# Side-chain swaps in an antibody Fv against a BTB domain-containing protein

The target is a BTB domain-containing protein from Neognathae.

Target sequence: MGGRVQISFPQHAAALLESLNLLRLEGKFCDVHVHVGGRIFPAHKSVLAAASPFFHDKLLLQDGARLLLPPAIDPDAFEGLLHLIYSGHGGGAGVPVGGSGGIL

Starting Fv, with heavy chain (HC) and light chain (LC) each numbered sequentially: VH: EVQLLESGGGLVQPGGSLRLTCATSGFTLSDHGMSWVRQAPGKGLEWVSSYSSYSSLTYYADSVKGRFTISRDNSKSTLSLHMNSLRAEDSALYFCAKGGPFPKSPYAIDSWGQGTLVTVSS VL: DIQMTQSPSTLSASVGDRVTITCRASQSILGLLAWYQQKPGKAPKLLIYTASNLQSGVPSRFSGSGSGTEFTLTISSLQPDDFATYYCQHVLLYPLTFGQGTKVEIK

A model of the two together, with the target as the first chain:
């Protein structure tokens, strides 16, 4: 065995995001609490901002530990969005928000 | 008045390289998310790449990741797209696109350039 | 990735008709949807941002509605200047995908 060993991690980003998702679900190292329709979702500002220009701008504007989203947003749909952000897989059994007129 | 003027398009062989430049005026470039959006002849709009406003984060469509590099020079008021390893499917009209300013959201492209045409053919 | 699906692909209408174009997202986009108009040989132009807000300078016959995953663009009384291709785009998560477009043709 005389050659160099090449090590690659082709699923590195997905594996890292899955670990960050487990941390989120346990509430560990979270620096923001997102308030949606009376529910509270702990999360990592860096992950949200990196995934979303909406969160990027909101979190730059608000340097606090709390982010309040409009009450018309369905918390179940938002939970699905968090799973998508953290794993690349949409939030399972969540019903798409069906209401007309939801406002951010 | 906001102006976005793209240049640098042209005819190039497969595997070749081009640098697109967007000269901007009428706004502070660093306050805005900026994008490149392309349109192949007779086809729809396709998002290619974005440059975030203050954080200087860069994002790419999977189809161009590793081959294209977006850059911003605030002192020259220019946005650039360096395109390497060009393929026939990269042939399109390339638009420079401006989002809304911080602290407002770049939630929409509120200004578009006229586009610069890239043709990749053998 | 969030997929954006527009319908119809092509639509023929007469001047004065009410025209409705739909856009469906594969996941909730929190109302972060824009509508653009593009005429042949021209750059796109923003019509509607955040699902329902009319961009400055856009005629009031244009309106947008919807939330979550389903959105509509309405032209209340089609004018000769309105035949063009219309695109929706979500701006929630990268990649910031567009719909396939709806071409509006005047009979």
């Amino acid at each position: 065995m005389g050659g160099r060993v090449q090590i690659s991690f082709p699923q590195h980003a997905a594996a890292l995001l899955e670990s960050l998702n487990l941390l989120r679900l346990e509430g560990k190292f979270c620096d923001v609490h997102v308030h949606v329709g009376g529910r509270i979702f702990p999360a990592h500002k860096s992950v949200l901002a990196a995934a979303s220009p909406f969160f990027h701008d909101k979190l730059l504007l608000q340097d606090g530990a709390r982010l309040l989203l409009p009450p018309a947003i369905d918390p179940d749909a938002f939970e699905g969005l968090l799973h998508l952000i953290y794993s690349g897989h949409g939030g399972g059994a969540g019903v798409p928000v069906g209401g007309s007129g939801g406002i951010l | 008045e906001v102006q976005l003027l793209e240049s640098g398009g042209g005819l190039v062989q497969p595997g070749g390289s081009l640098r697109l430049t967007c000269a901007t005026s009428g706004f502070t470039l660093s306050d805005h998310g900026m994008s490149w959006v392309r349109q192949a002849p007779g086809k729809g709009l396709e998002w290619v790449s974005s440059y975030s406003s203050y954080s200087s984060l860069t994002y790419y469509a999977d189809s161009v990741k590793g081959r294209f590099t977006i850059s911003r020079d605030n002192s020259k008021s220019t946005l650039s797209l360096h395109m390497n390893s060009l393929r026939a499917e990269d042939s399109a009209l390339y638009f420079c696109a401006k989002g809304g300013p911080f602290p407002k959201s770049p939630y929409a492209i509120d200004s578009w350039g006229q586009g610069t045409l890239v043709t990749v053919s053998s | 990735d969030i997929q954006m699906t527009q319908s119809p692909s092509t639509l023929s209408a007469s001047v004065g008709d009410r025209v409705t174009i739909t856009c469906r997202a594969s996941q909730s986009i929190l109302g972060l949807l824009a509508w653009y108009q593009q005429k042949p040989g021209k750059a796109p132009k923003l019509l509607i941002y955040t699902a329902s807000n009319l961009q400055s300078g856009v005629p009031s016959r244009f309106s947008g509605s919807g939330s979550g995953t389903e959105f509509t663009l309405t032209i209340s009384s089609l004018q000769p200047d309105d035949f063009a291709t219309y695109y929706c785009q979500h701006v929630l998560l990268y990649p910031l995908t567009f719909g396939q477009g709806t071409k509006v043709e005047i009979k």

All structures and outcomes below are computed predictions, and none has been tested by experiment.

## Trial 1: LC L93Y

The swap LC L93Y, in CDR-L3, is predicted to impair binding relative to the starting design, which remains the reference. The leucine sits among target A51, S52, L81, L84 and I85, a mostly nonpolar cluster. With tyrosine, the Fv cannot be placed reliably on the target. The larger, polar-tipped ring may not fit this space.

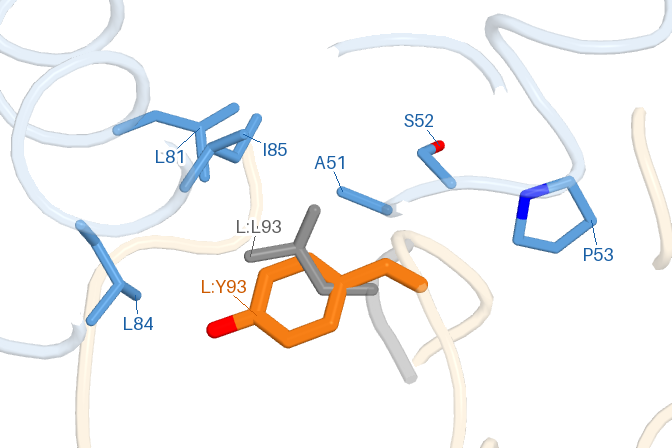
LC L93Y beside target A51, S52, L81, L84 and I85, with the old side chain in gray, the new one in orange and the target residues in blue. Dashes in these pictures mark polar contacts in a single prediction; some don't hold up in repeat predictions, and the text doesn't count them.

## Trial 2: HC S52H and LC L30F

With HC S52H in CDR-H2 and LC L30F in CDR-L1, predicted binding is improved, and the pair enters the reference. The serine only grazes target H56, whereas histidine packs against it. The phenylalanine keeps the leucine's contacts with target I73 and L81 and exchanges L104 for A77 and F78, a hydrophobic patch suited to a broad ring.

The Fv also shifts: HC F102 reaches target L61, HC S55 loses its hydrogen bond and packing with target H56, and LC Q27 leaves target L84. Either swap, or both, could supply the gain.

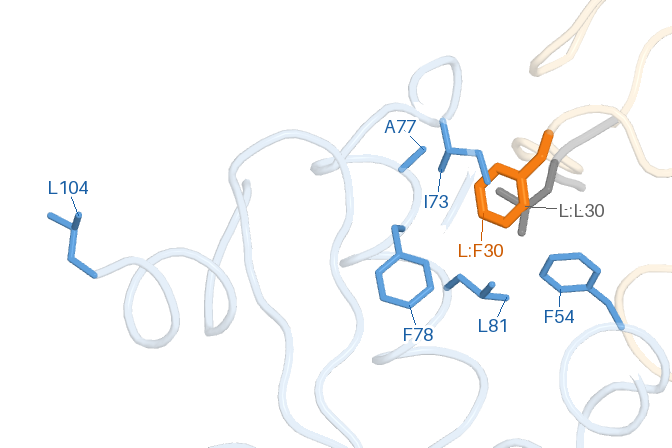
LC L30F with target I73, A77, F78, L81 and L104.

## Trial 3: HC F102R and LC L93W

Combining HC F102R in CDR-H3 with LC L93W is computed to be strongly unfavorable. In the reference, HC F102 rests on target D57, L60 and L61; the variant yields no dependable binding geometry. Arginine could pair with the aspartate, but it would bring charge beside the leucines. Tryptophan may crowd the site near target L81 and I85, as suspected for tyrosine. The two effects cannot be separated.

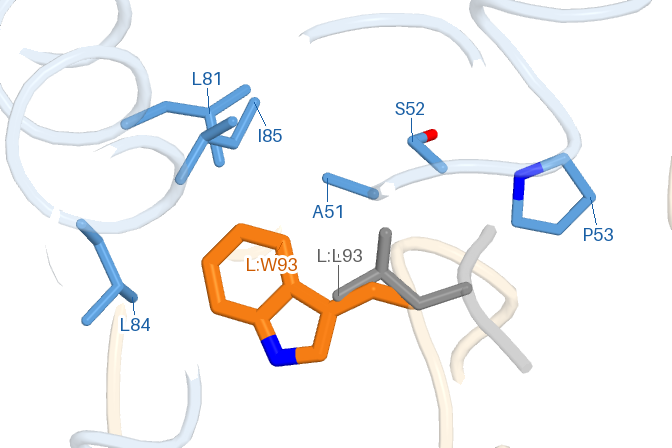
LC L93W with target A51, S52, L81, L84 and I85.

## Trial 4: LC Y94M

LC Y94M, in CDR-L3, greatly reduces predicted binding. The tyrosine lies against target P53, and with methionine the arrangement of the complex becomes uncertain. Aromatic rings stack well on proline, so a flexible side chain probably makes a poor substitute for that flat face.

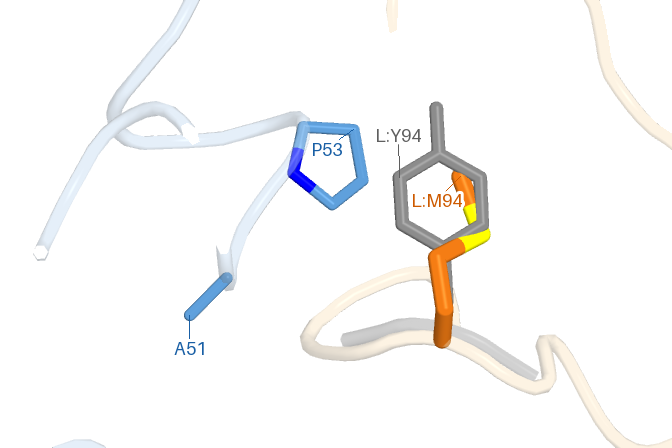
LC Y94M with target A51 and P53.

## Trial 5: HC Y54G

In CDR-H2, HC Y54G is predicted to improve binding and is carried forward. The tyrosine touches target L60, while glycine makes no lasting contact. Elsewhere, LC Q27 returns to target L84. These contacts do not fully explain the gain. Removing the ring, or freeing the backbone, may let the loop settle more comfortably.

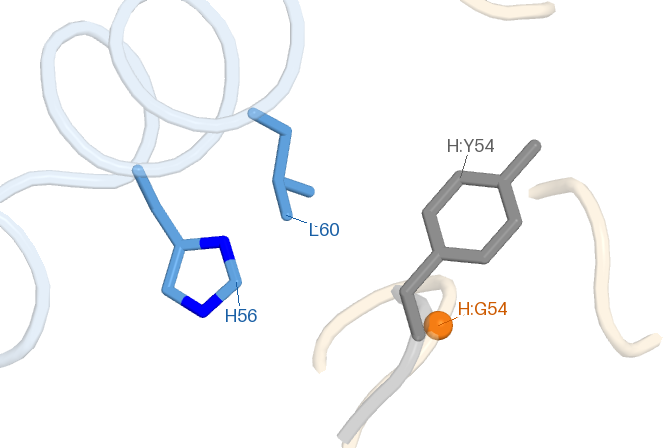
HC Y54G with target H56 and L60.

## Trial 6: LC L32F

The CDR-L1 swap LC L32F is computed to be unfavorable, so leucine stays. Both side chains meet target F54, but with phenylalanine the Fv moves, and LC F30 picks up target A77 and F78, contacts it lacks in the current reference. The ring may need more room than this site offers, and the added packing nearby does not compensate.

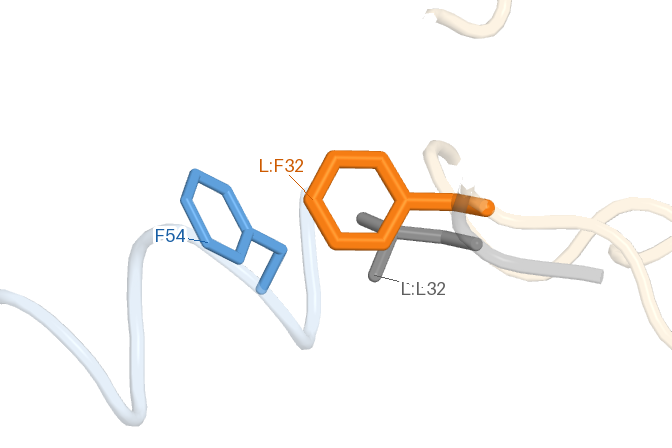
LC L32F with target F54.

## Trial 7: HC S53I and HC S55N

Predicted binding is sharply reduced when HC S53I and HC S55N are made together in CDR-H2. The serines lie at the margin, HC S53 brushing target D57 and HC S55 brushing target H56. Afterward, isoleucine only skims target H56, while asparagine hydrogen-bonds to it. HC H52 gains target P53, and LC Q27 loses target L84.

The contacts offer no clear reason for so large a loss. A branched hydrophobic residue with little to pack against might disturb the loop, but neither swap is tested alone.

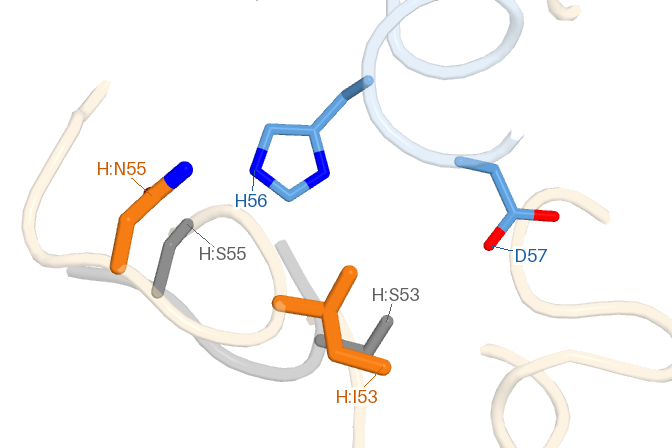
HC S53I and HC S55N with target H56 and D57.

## Trial 8: LC Y94F

Removing a hydroxyl through LC Y94F is predicted to impair binding. Phenylalanine preserves both the packing on target P53 and the backbone-to-backbone hydrogen bond with target A51. The penalty is smaller than with methionine, consistent with a useful role for the ring. The hydroxyl seems to matter too, although the contacts do not show why.

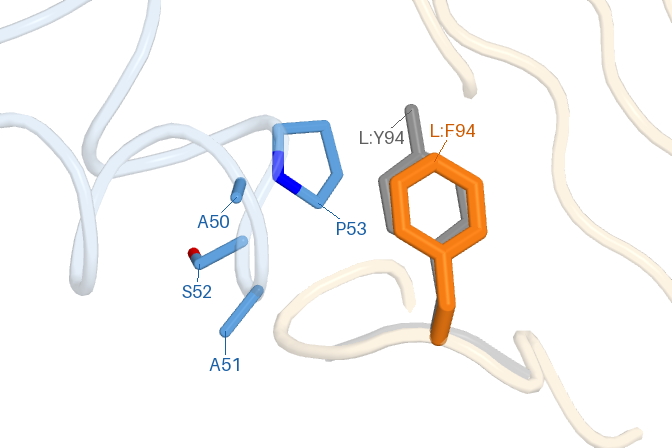
LC Y94F with target A50, A51, S52 and P53.

## Trial 9: LC L96P

LC L96P, in CDR-L3, is computed to be highly unfavorable. Leucine packs against target P53, whereas proline holds no stable contact. HC Y59 also loses its packing on target A50, though LC F30 gains target F78. Proline both shortens the nonpolar reach and restricts the backbone, and either could hurt a loop so closely engaged with the target.

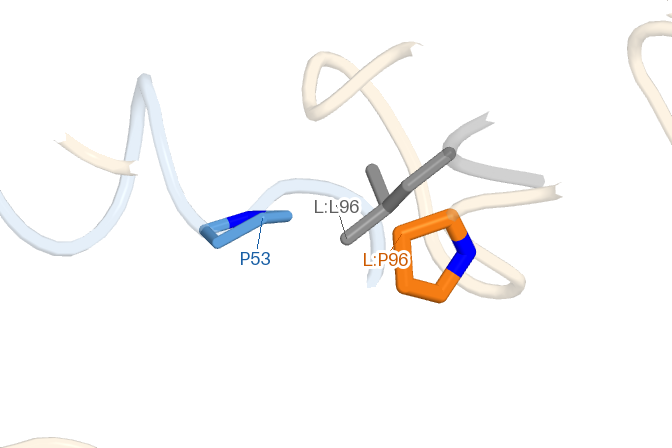
LC L96P with target P53.

## Trial 10: HC L57K

With HC L57K in CDR-H2, predicted binding is greatly reduced. The leucine makes only glancing contact with target H56, yet the lysine variant has no reliable placement. Losing so light a contact hardly explains this. A positive charge may be poorly tolerated here, or leucine may help support the loop.

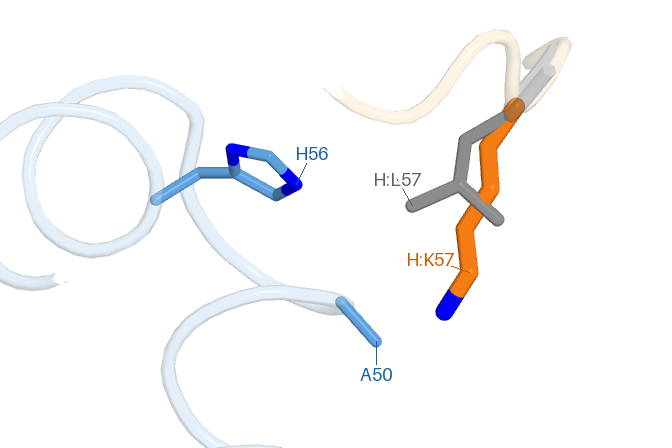
HC L57K with target A50 and H56, the variant superimposed on the earlier design's pose.

## Trial 11: HC S55L and LC L32V

Together, HC S55L and LC L32V are predicted to impair binding severely. The HC swap gives up a faint contact with target H56, and the LC valine still reaches target F54. LC F30 gains target F78 and LC Y94 gains packing on target A51, while LC Q27 loses target L84. Valine may cover the target ring less well, and the new leucine may be left exposed, but their shares of the loss are unknown.

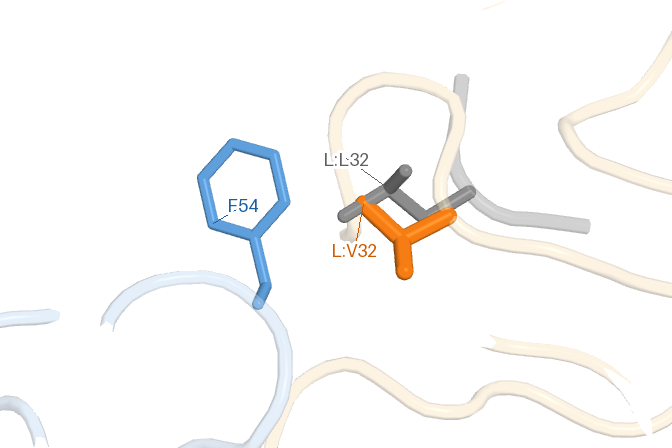
LC L32V with target F54.

## Trial 12: HC L57I

The conservative swap HC L57I reduces predicted binding. The light touch on target H56 disappears, as does the contact of LC Q27 with target L84. Isoleucine costs less than lysine, which suggests that nonpolar character helps here but that leucine's branching pattern also counts.

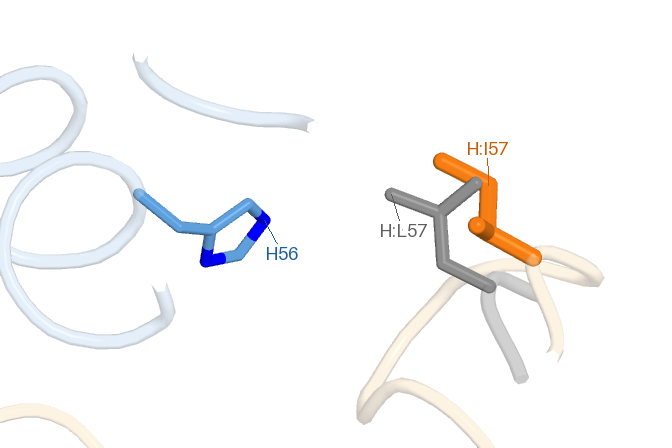
HC L57I with target H56.

## Trial 13: HC Y59N

HC Y59N, in CDR-H2, is computed to be favorable and joins the reference. Tyrosine packs on target A50 and hydrogen-bonds to its backbone, while asparagine scarcely reaches it. The Fv repositions: HC H52 trades a hydrogen bond to target H56 for one to target D57, HC L57 settles on target H56, and LC Y94 adds packing on target A51. The smaller residue plausibly lets other side chains fit better at the expense of its own contacts.

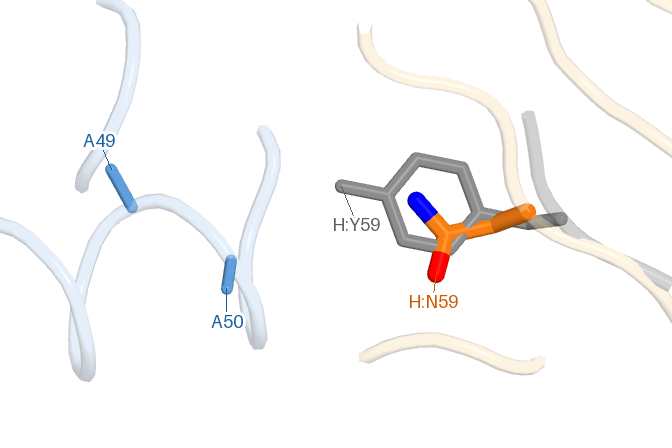
HC Y59N with target A49 and A50.

## Trial 14: LC Y94H

Predicted binding is much reduced by LC Y94H. Histidine keeps the contact with target P53 and the backbone hydrogen bond with target A51, and adds another bond to that backbone. However, it loses the packing on target A51 and S52. As the Fv shifts, the bond from HC H52 to target D57 and the contact of HC L57 with target H56 also go. A smaller, more polar ring apparently cannot hold the arrangement that tyrosine supports.

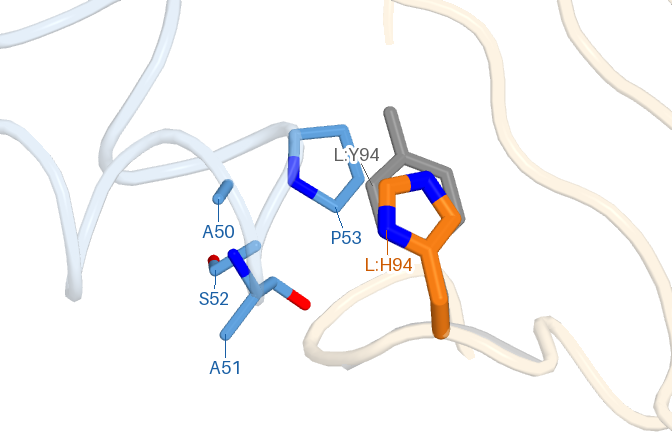
LC Y94H with target A50, A51, S52 and P53.

## Trial 15: HC Y107S and LC Q27M

After HC Y107S in CDR-H3 and LC Q27M in CDR-L1, predicted binding is essentially unchanged, and neither swap is kept. Serine touches target P53 where tyrosine covers target F54 and D57. Methionine, like glutamine, lies on target L84.

In the shifted complex, LC F30 gains target A77 and G101 and a backbone hydrogen bond with target L104. Meanwhile HC F102, HC P103 and LC L92 lose target L60, L61 and F54, respectively. Gains and losses may cancel, so neither swap is necessarily neutral alone.

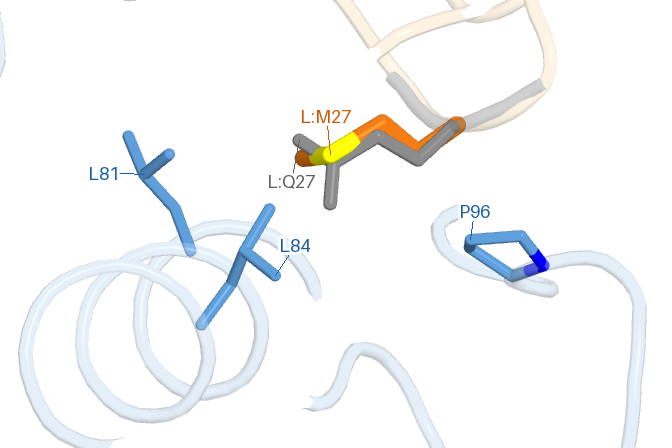
LC Q27M with target L81, L84 and P96, the old binder superimposed on the new pose.

## Trial 16: LC Y94F and LC L96F

Pairing LC Y94F with LC L96F is computed to be very unfavorable. Both new rings contact target P53, and the backbone bond to target A51 survives. The packing of LC Y94 on target A51 and S52 is lost, however, and HC H52 loses its bond to target D57 and HC L57 its packing on target H56. LC Y94F is already unfavorable alone in an earlier reference. A second ring may add crowding, but its effect is not isolated.

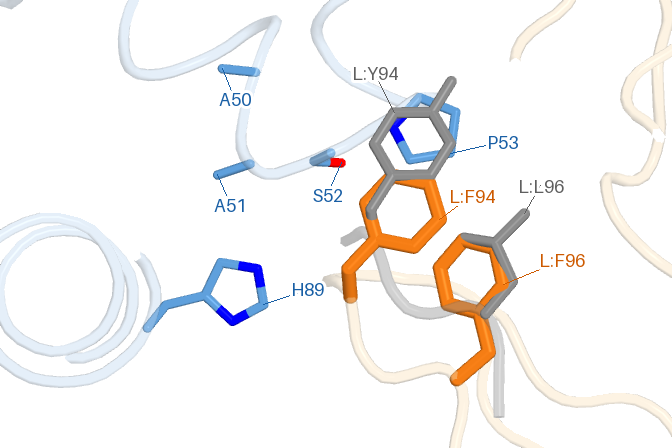
LC Y94F and LC L96F with target A50, A51, S52, P53 and H89.

## Trial 17: LC L93T

LC L93T is predicted to improve binding, and the variant becomes the reference. Threonine retains target A51 and I85 while giving up S52, L81 and L84. LC F30 gains target A77, and LC L92 loses target F54. Given the results with tyrosine and, in a paired swap, tryptophan, a reasonable inference is that this site is tight and that a compact residue lets CDR-L3 sit more easily.

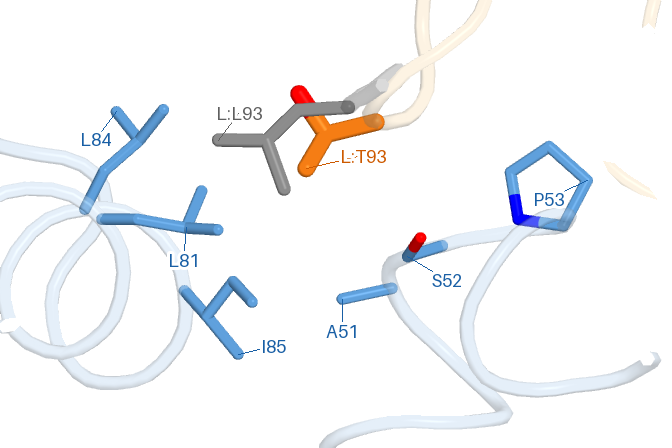
LC L93T with target A51, S52, L81, L84 and I85.

## The design with HC S52H, Y54G and Y59N and LC L30F and L93T

The best design overall carries these five swaps. Its predicted binding is greatly improved over the start, and its interface is modelled with confidence.

Final sequence: VH: EVQLLESGGGLVQPGGSLRLTCATSGFTLSDHGMSWVRQAPGKGLEWVSSYHSGSSLTNYADSVKGRFTISRDNSKSTLSLHMNSLRAEDSALYFCAKGGPFPKSPYAIDSWGQGTLVTVSS VL: DIQMTQSPSTLSASVGDRVTITCRASQSIFGLLAWYQQKPGKAPKLLIYTASNLQSGVPSRFSGSGSGTEFTLTISSLQPDDFATYYCQHVLTYPLTFGQGTKVEIK

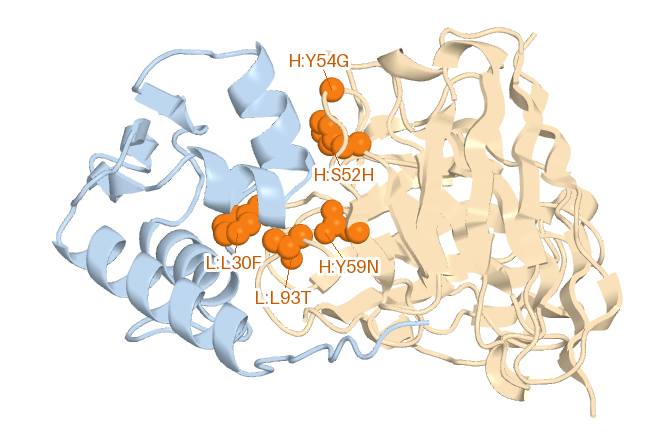
The whole final complex, with the target in pale blue, the binder in pale orange and the side chains that differ from the start as orange spheres.

## What the predictions favor for this target

CDR-L3 holds the target stretch from A51 to P53, with backbone hydrogen bonds from LC L92 and LC Y94. The predictions favor tyrosine at LC 94 over phenylalanine, histidine or methionine, leucine at LC 96 against target P53, and a compact threonine at LC 93.

The neighboring hydrophobic surface takes nonpolar side chains of matching size. LC F30, introduced together with HC H52, spreads over target I73, A77, F78, L81, G101 and L104, and leucine suits LC 32 against target F54. In CDR-H3, HC F102 and P103 cover target L60 and L61. HC Y107 lies on target P53, F54 and D57, though its replacement is tolerated in one paired swap.

In CDR-H2, the favored arrangement has HC H52 bonded to target D57, HC L57 against target H56, and the smaller glycine and asparagine in place of tyrosines at HC 54 and 59.

The predictions argue against large rings at LC 93 or LC 32, proline at LC 96, and lysine or isoleucine at HC 57. They also caution against judging a swap by its own contacts: added hydrogen bonds can accompany a large predicted loss, while a smaller side chain that touches less can improve the modelled fit of the whole Fv.